Mutating a minibinder against a SUKH-3 immunity protein

The target was the SUKH-3 immunity protein of a toxin-antitoxin system from Actinomycetes.

Target sequence: MTVAITPRPLNSRERGVLQLVLSQEFPGAAELLAQIDLVEVYAQWGPESASVDVRVREGAPPSVVSGLVPVRSIVVDEAGSLFGEILLWVADGYLAAIEFAWYGDEPPRTLPEARMISTEVQADQ

Starting binder sequence: MRDIKEIYKEVAKEKGIKFDINEELIKIIDEYADLLLKLDYENLARVLLALRSRHLEGEPIDKEIVKDIIKR

Computed backbone of the complex, before any changes:
């Protein structure tokens, strides 16, 4: 249930997550990484949801990534248990959404710290 | 081969999720069962949980979204 917000730049938690995932080596990563400073968050997937829709202001080249960034980004809690996943969506070569796929009973209100995320680049399908 | 709906219930129980019967989510999962049942259990569990959280936040699920999530 998408809730529009006053557009804002990435907050520090969002930036940290994007920098971690997009610094991995996959085709199109450099272009997406360069988009970070031009990102605006303009909607949340629910009231106070950590999952957001984003858009990229003009001035950055598009990436060859289509759909999901091919980096498996597993979120673990302090006990090491699987807590969720980070899914980065790309539309027309530009970052389009940051999704926190949560496994608990309630949606998290913030993205995890980057240190809680385990990344693995996926092979081409 | 197990029923995709029963697998979803097992996954929810394993993760300690308060089980509720979400009829709409179950219909969506069943629609894509052919794609989902090709996965091993660990990957199937991960994909089912991602579809669950997406649905609970009111975000659309279509075939291309399911395929993309499966591939990552």
């Amino acid at each position: 249930m998408t809730v529009a917000i006053t557009p804002r730049p990435l907050n520090s938690r969002e930036r940290g997550v994007l920098q971690l995932v997009l610094s991995q080596e996959f085709p199109g990563a450099a272009e997406l990484l360069a988009q970070i400073d031009l990102v605006e968050v303009y909607a949340q997937w629910g009231p106070e949801s950590a999952s957001v829709d984003v858009r990229v202001r003009e001035g950055a080249p598009p990436s060859v990534v289509s759909g999901l960034v091919p980096v498996r980004s597993i979120v673990v809690d302090e006990a090491g248990s699987l807590f969720g996943e980070i899914l980065l969506w790309v539309a027309d070569g530009y970052l389009a959404a940051i999704e926190f796929a949560w496994y608990g009973d309630e949606p998290p209100r913030t993205l995890p710290e980057a240190r809680m995320i385990s990344t693995e680049v996926q092979a081409d399908q | 081969m197990r029923d995709i709906k029963e697998i979803y219930k097992e996954v929810a129980k394993e993760k300690g999720i308060k089980f509720d019967i979400n009829e709409e989510l179950i219909k969506i999962i069943d629609e894509y069962a052919d794609l989902l049942l090709k996965l091993d259990y660990e990957n199937l569990a991960r994909v089912l949980l991602a579809l669950r959280s997406r649905h609970l936040e009111g975000e659309p699920i279509d075939k291309e979204i399911v395929k993309d999530i499966i591939k990552r």

Structures and outcomes alike were computational: a prediction, not an assay, decided each result.

The first design combined Ile17Trp and Arg72Asp, both in binder loops, and the predicted binding call was a large loss. Trp17 still lay against the target's Tyr103. Binder Arg72 had touched the target's Leu87 and formed a salt bridge with its Glu85, and aspartate did neither. Placing an acid near Glu85 may have caused repulsion. The starting sequence remained the working design.

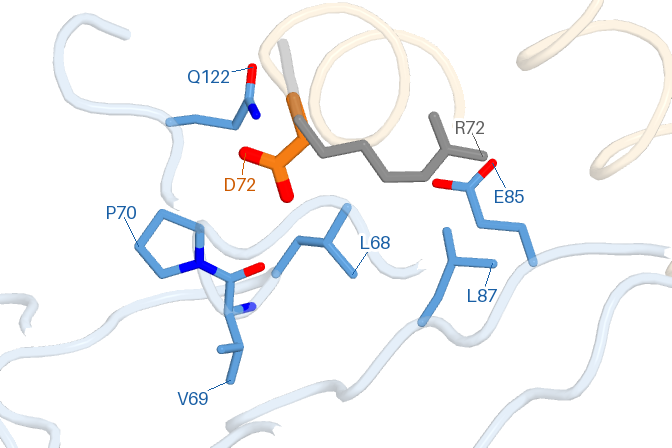
Arg72Asp near target Leu68, Glu85 and Leu87, with the old side chain gray, the new one orange and target residues blue. Throughout, dashed lines are the polar contacts of just the one model drawn; a bond that most other predictions lack is treated as absent in the text.

Swapping in Ile17Glu and Gly58Ser left a weaker predicted binder. Isoleucine had rested on the target's Tyr103 ring, whereas the charged glutamate found no steady partner. Ser58, like the glycine before it, only grazed the target's Met1.

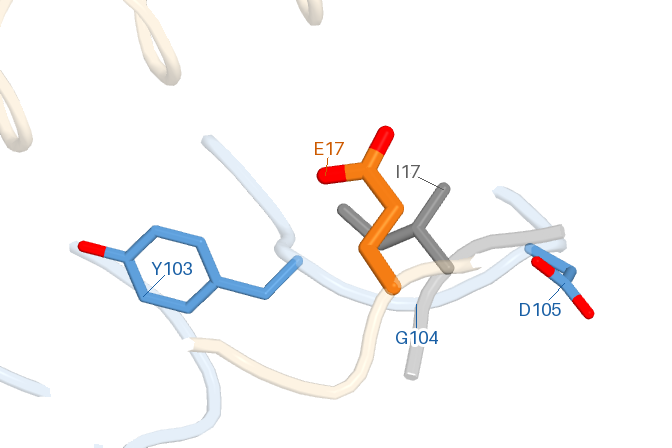
Ile17Glu beside target Tyr103, Gly104 and Asp105.

Once Lys18His and Ser53Arg were in the sequence, predicted affinity was far lower. Lys18 had made a backbone hydrogen bond to the target's Asp105, and Ser53, on the binder's third helix, had nestled against target Ala101 and Trp102. The variant could not be placed reliably, but arginine may have been too large for the serine's space.

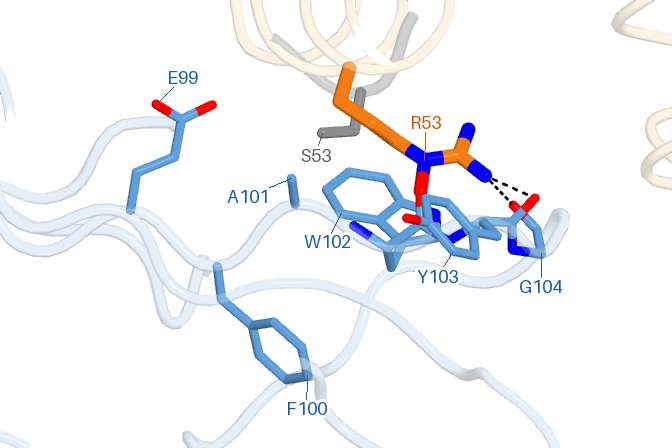
Ser53Arg near target Glu99, Ala101 and Trp102.

Glu57Lys with Ile69Lys left the modelled hold on the target far looser. Glu57, on the third helix, had touched the target's Trp45 and Trp102 and hydrogen-bonded to its Ser49 and Trp102. Ile69, on the fourth, had leaned on target Trp89. No dependable pose emerged, though both aromatic patches were plausibly poor places to bury a lysine.

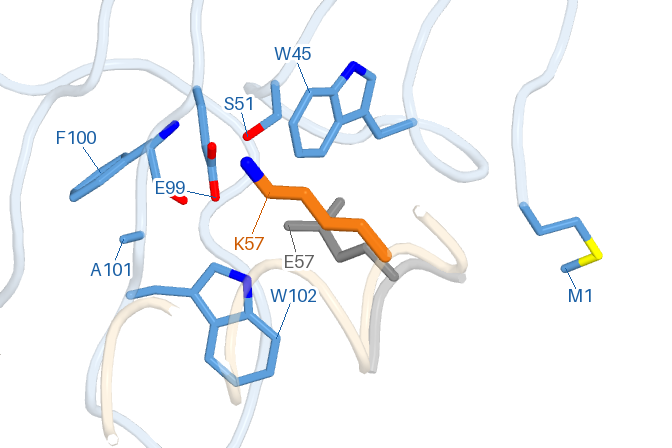
Glu57Lys laid onto the earlier design's pose, near target Met1, Trp45 and Trp102.

With Ser53Asp and Glu59Lys, predicted binding appeared greatly diminished. Binder Glu59, in a loop, had contacted the target's Thr2 and Trp45, but the new contacts were too uncertain to read. One possible cause was the new aspartate, which would bring a negative charge close to the target's Glu99.

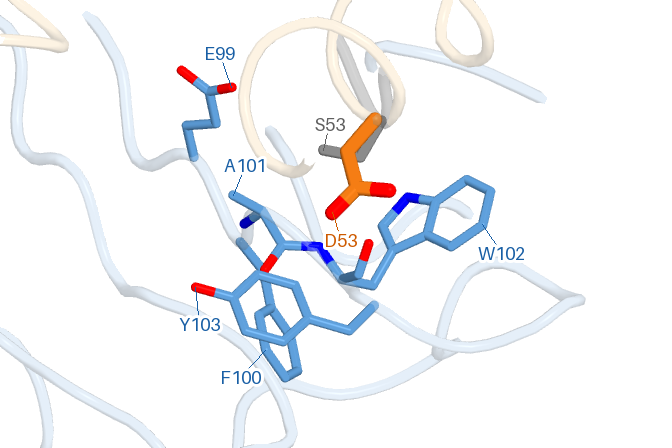
Ser53Asp laid onto the earlier design's pose, near target Glu99, Ala101 and Trp102.

For Ser53Ala with Glu59Lys, the computed call was essentially no change. Alanine kept the serine's contacts with target Ala101 and Trp102, and Lys59 turned a like-charge encounter with the target's Asp53 into a salt bridge, while losing the hydrogen bond to its Thr2. Only binder position 53 separated this design from the previous one, so that large loss could be traced to aspartate in place of alanine. Neither mutation was kept.

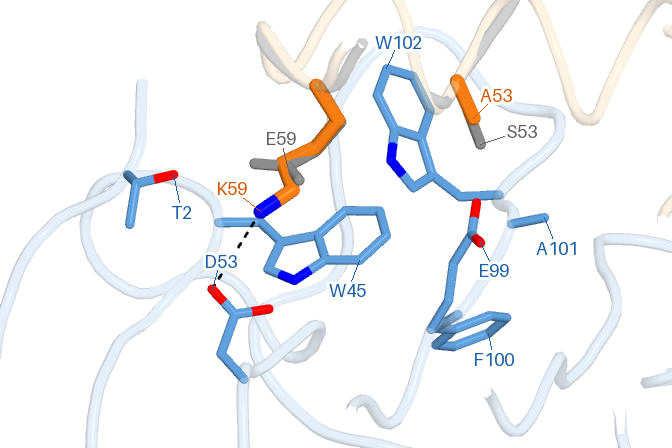
Glu59Lys and Ser53Ala with target Trp45, Asp53, Ala101 and Trp102.

Swapping in Gly16His and Gly58Tyr gave a binder predicted to be about as good as the working design. Both loop glycines had only skimmed the target. Tyr58 now rested on the target's Met1 and His16 made no lasting contact, so the added bulk seemed to bring little.

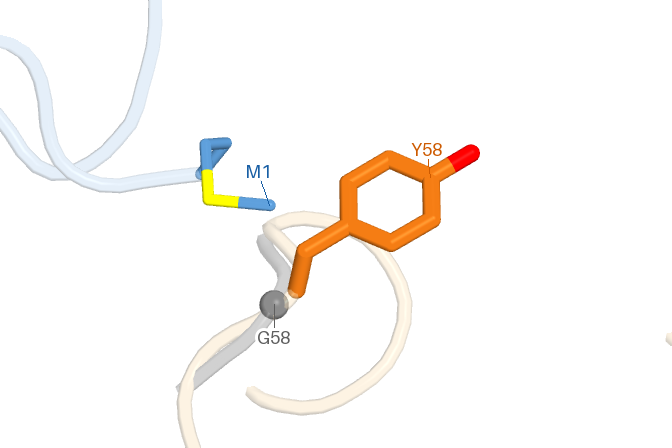
Gly58Tyr beside target Met1.

Once Leu49Ile and Ser53Asp were in the third helix, expected affinity was far lower. Leu49 had lain against the target's Tyr103, and there was no trustworthy pose to show what isoleucine did. The aspartate was the likelier cause, given its earlier showing.

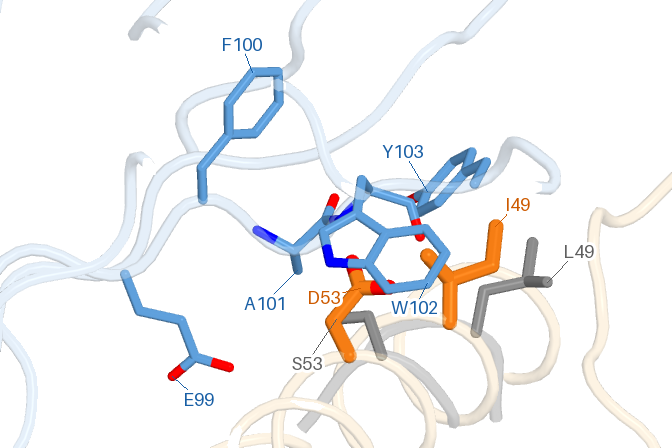
Ser53Asp and Leu49Ile laid onto the earlier design's pose, near target Glu99, Ala101 and Tyr103.

Lys15Arg and Glu57His left the predicted hold looser. On the first helix, Arg15 reached the target's Tyr103, where lysine had only brushed its Leu82. His57 stayed against target Trp45 and Trp102 but lacked glutamate's hydrogen bond to the latter. Nearby, binder Arg54 lost both its contact with Trp45 and its salt bridge to target Glu99, which may have contributed.

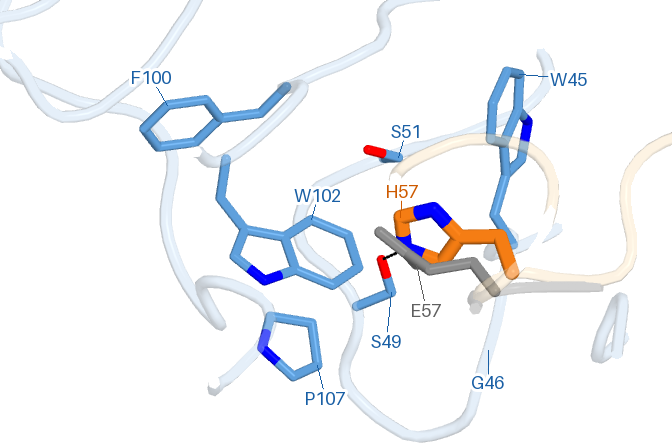
Glu57His among target Trp45, Ser49 and Trp102.

In the presence of Ile17Lys and Glu57Leu, modelled binding appeared about the same. Lys17 kept the contact with target Tyr103, presumably through its hydrocarbon stem. Leu57 gave up glutamate's side-chain hydrogen bonds but touched the target's Pro107 as well as its Trp45 and Trp102, suggesting that nonpolar packing could stand in for those bonds.

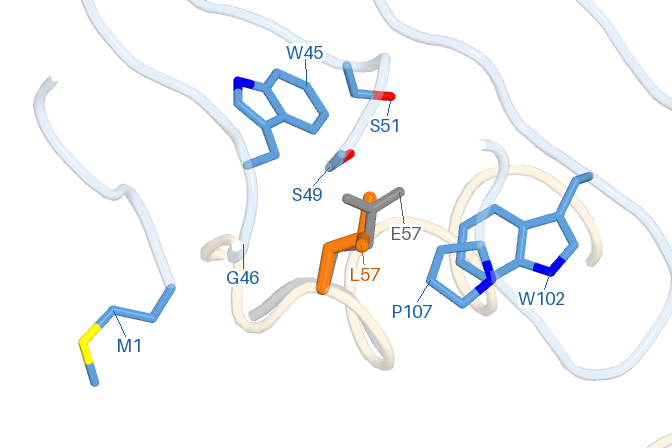
Glu57Leu among target Trp45, Trp102 and Pro107.

The predicted call for Gly16Asp with Ile17Trp was a loss. Gly16 had sat at the edge of the target's Asp105, and aspartate made no steady contact there, while Trp17 again met target Tyr103. The contacts did not explain the decline, though charge repulsion or an awkward fit in the loop was possible.

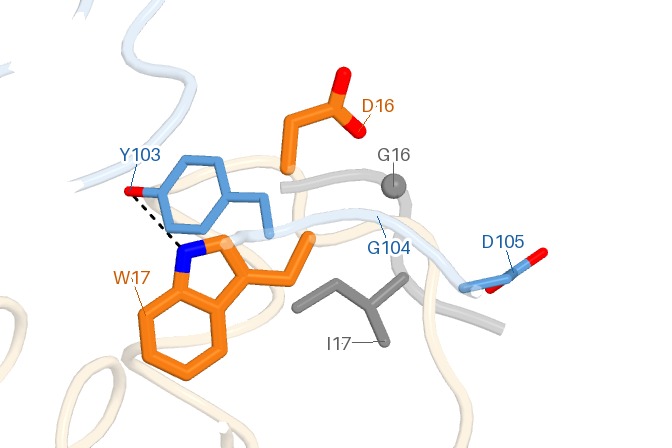
Ile17Trp and Gly16Asp beside target Tyr103, Gly104 and Asp105.

Swapping in Glu57Met and Gly58Thr left a roughly equal predicted binder. Methionine lost glutamate's side-chain hydrogen bonds but lay against the target's Trp45, Ser51 and Trp102, and Thr58 gained a hydrogen bond to the backbone of target Met1. Meanwhile binder Ile17 slipped off target Tyr103. These changes may have balanced out.

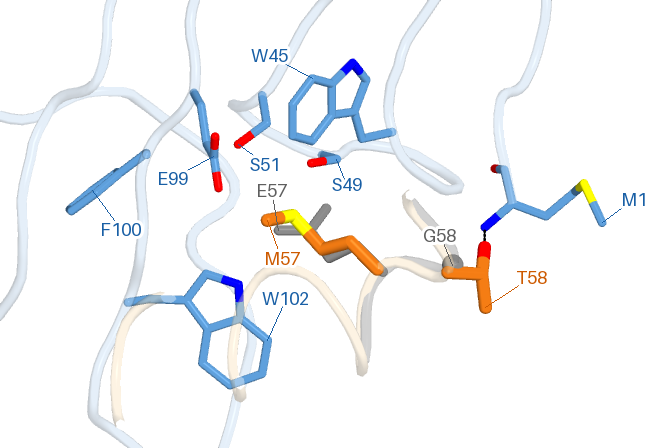
Glu57Met and Gly58Thr with target Met1, Trp45, Ser51 and Trp102.

With Arg52Lys and Arg54Lys in the third helix, computed affinity was far lower. Lys52 kept the hydrogen bond to the target's Gly104 backbone and added one to that of Trp102. Lys54 kept the salt bridge with target Glu99 but no longer touched Trp45. Arginine's flat guanidinium group may suit a tryptophan neighbour better, although such modest contact changes hardly explained so large a drop.

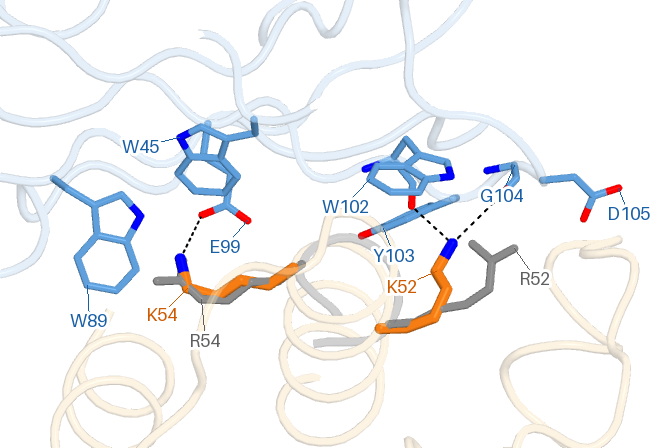
Arg52Lys and Arg54Lys with target Trp45, Glu99, Trp102 and Gly104.

Glu59Lys with Arg72Asn left the predicted hold tighter, and this became the working design. Lys59 formed the salt bridge with the target's Asp53, this time keeping the hydrogen bond to its Thr2. Asn72 lost contact with target Leu87 but stayed on Leu68 and replaced the salt bridge to Glu85 with a hydrogen bond. A neutral amide apparently suited that acidic neighbour, though neither mutation was tested alone.

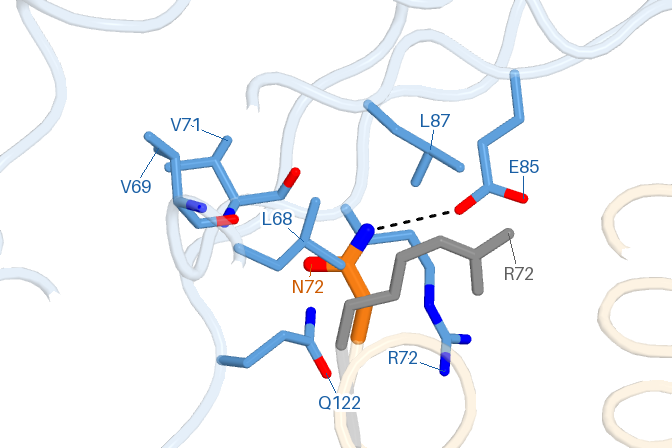
Binder Arg72Asn near the target's Leu68, Val71, Arg72 and Glu85.

With Lys38Pro and Glu57Phe added, predicted binding appeared largely unaffected, and neither was retained. Position 38, on the binder's second helix, had no stable contact before or after. Phe57 spread across the target's Trp45, Gly46, Ser49, Trp102 and Pro107. The hydrogen bond to Ser49 disappeared, however, as did binder Arg54's salt bridge to target Glu99, perhaps offsetting the broader packing.

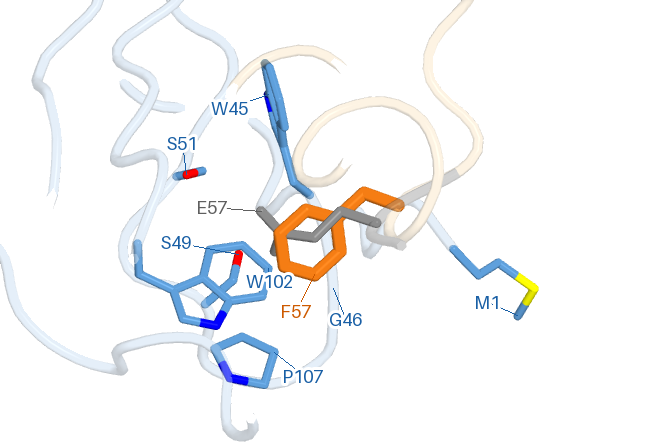
Glu57Phe among target Trp45, Gly46, Ser49, Trp102 and Pro107.

Leu49Ile and Ser53Asp were tried again on the new working design, and the computed call was a large loss. The original residues had still been touching the target's Tyr103, Ala101 and Trp102, and the variant again had no convincing placement. The changes at binder positions 59 and 72 did not rescue this pair.

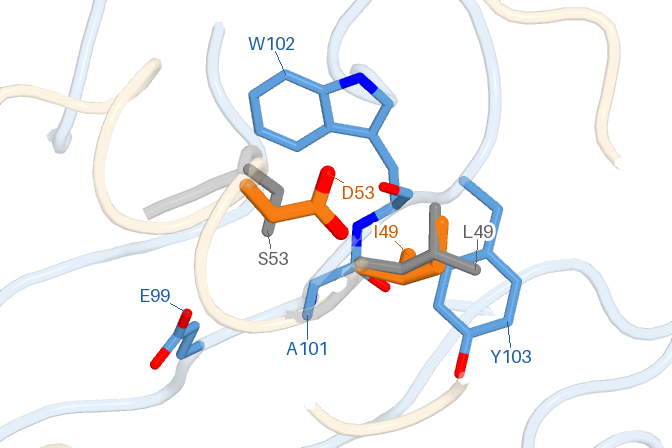
Ser53Asp and Leu49Ile overlaid on the earlier design's pose, beside target Glu99, Trp102 and Tyr103.

Swapping in Lys18Arg and Arg52Tyr left a far weaker predicted binder. Lys18 had held the target's Asp105 through packing and a backbone hydrogen bond, but Arg18 scarcely reached it. Tyr52 lost arginine's bond to the target's Gly104 backbone and found no substitute. Both mutations released the same target loop, which probably explained the decline.

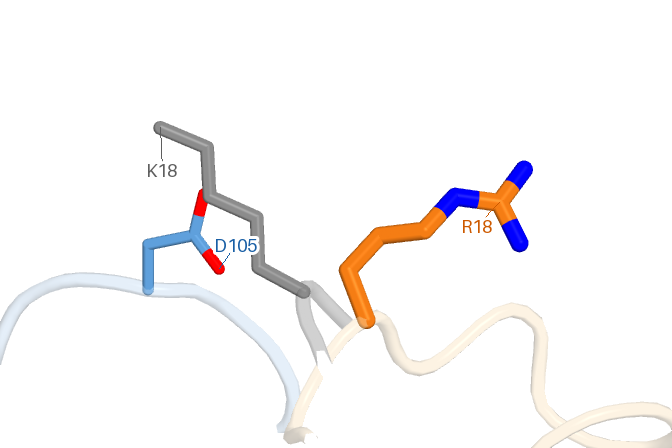
Lys18Arg beside target Asp105.

Once Phe19Thr and Glu57Phe were in the sequence, predicted affinity was higher, and both joined the working design. In its loop, Phe19 had made no steady target contact, whereas Thr19 hydrogen-bonded to the target's Asp105 through both backbone and side chain. Phe57 again covered the patch around target Trp45 and Trp102, and binder Arg54 again lost its salt bridge. Since Glu57Phe had changed little alongside Lys38Pro, the threonine plausibly mattered, though it was never tested alone.

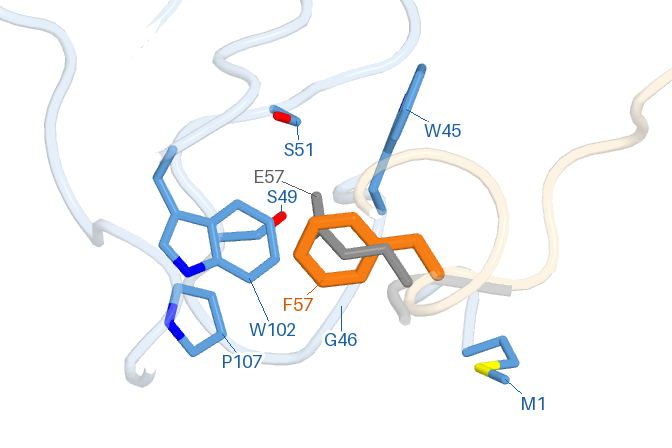
Glu57Phe with target Trp45, Ser49, Trp102 and Pro107.

That design was the best overall. It carried Phe19Thr, Glu57Phe, Glu59Lys and Arg72Asn, and was predicted to bind far better than the start, with a confidently modelled interface.

Final binder sequence: MRDIKEIYKEVAKEKGIKTDINEELIKIIDEYADLLLKLDYENLARVLLALRSRHLFGKPIDKEIVKDIIKN

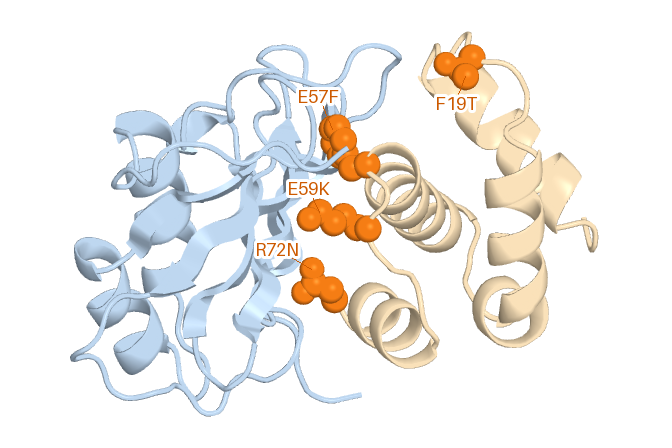
The whole final complex, with the target pale blue, the binder pale orange and the side chains that differ from the start as orange spheres.

The predictions favored a binder whose third helix lay along the target's Trp45, Trp102 and Tyr103, with binder Ile65 and Ile69 against target Trp89. On that helix they favored a small, uncharged residue at 53 and keeping the arginines at 52 and 54. Position 57 accepted nonpolar side chains, with phenylalanine making the broadest contact. Around this core, the best design offered the target's acids complementary partners: Thr19 and the Lys18 backbone for Asp105, Lys59 for Asp53, and Arg46 and Asn72 for Glu85.

The clearest thing to avoid was aspartate at binder position 53. With less certainty, because mutations came in pairs, the predictions also disfavored arginine at 53, tryptophan or glutamate at 17, lysine or histidine at 57, lysine at 69, aspartate at 72, and changes that let go of the target's Gly104 and Asp105.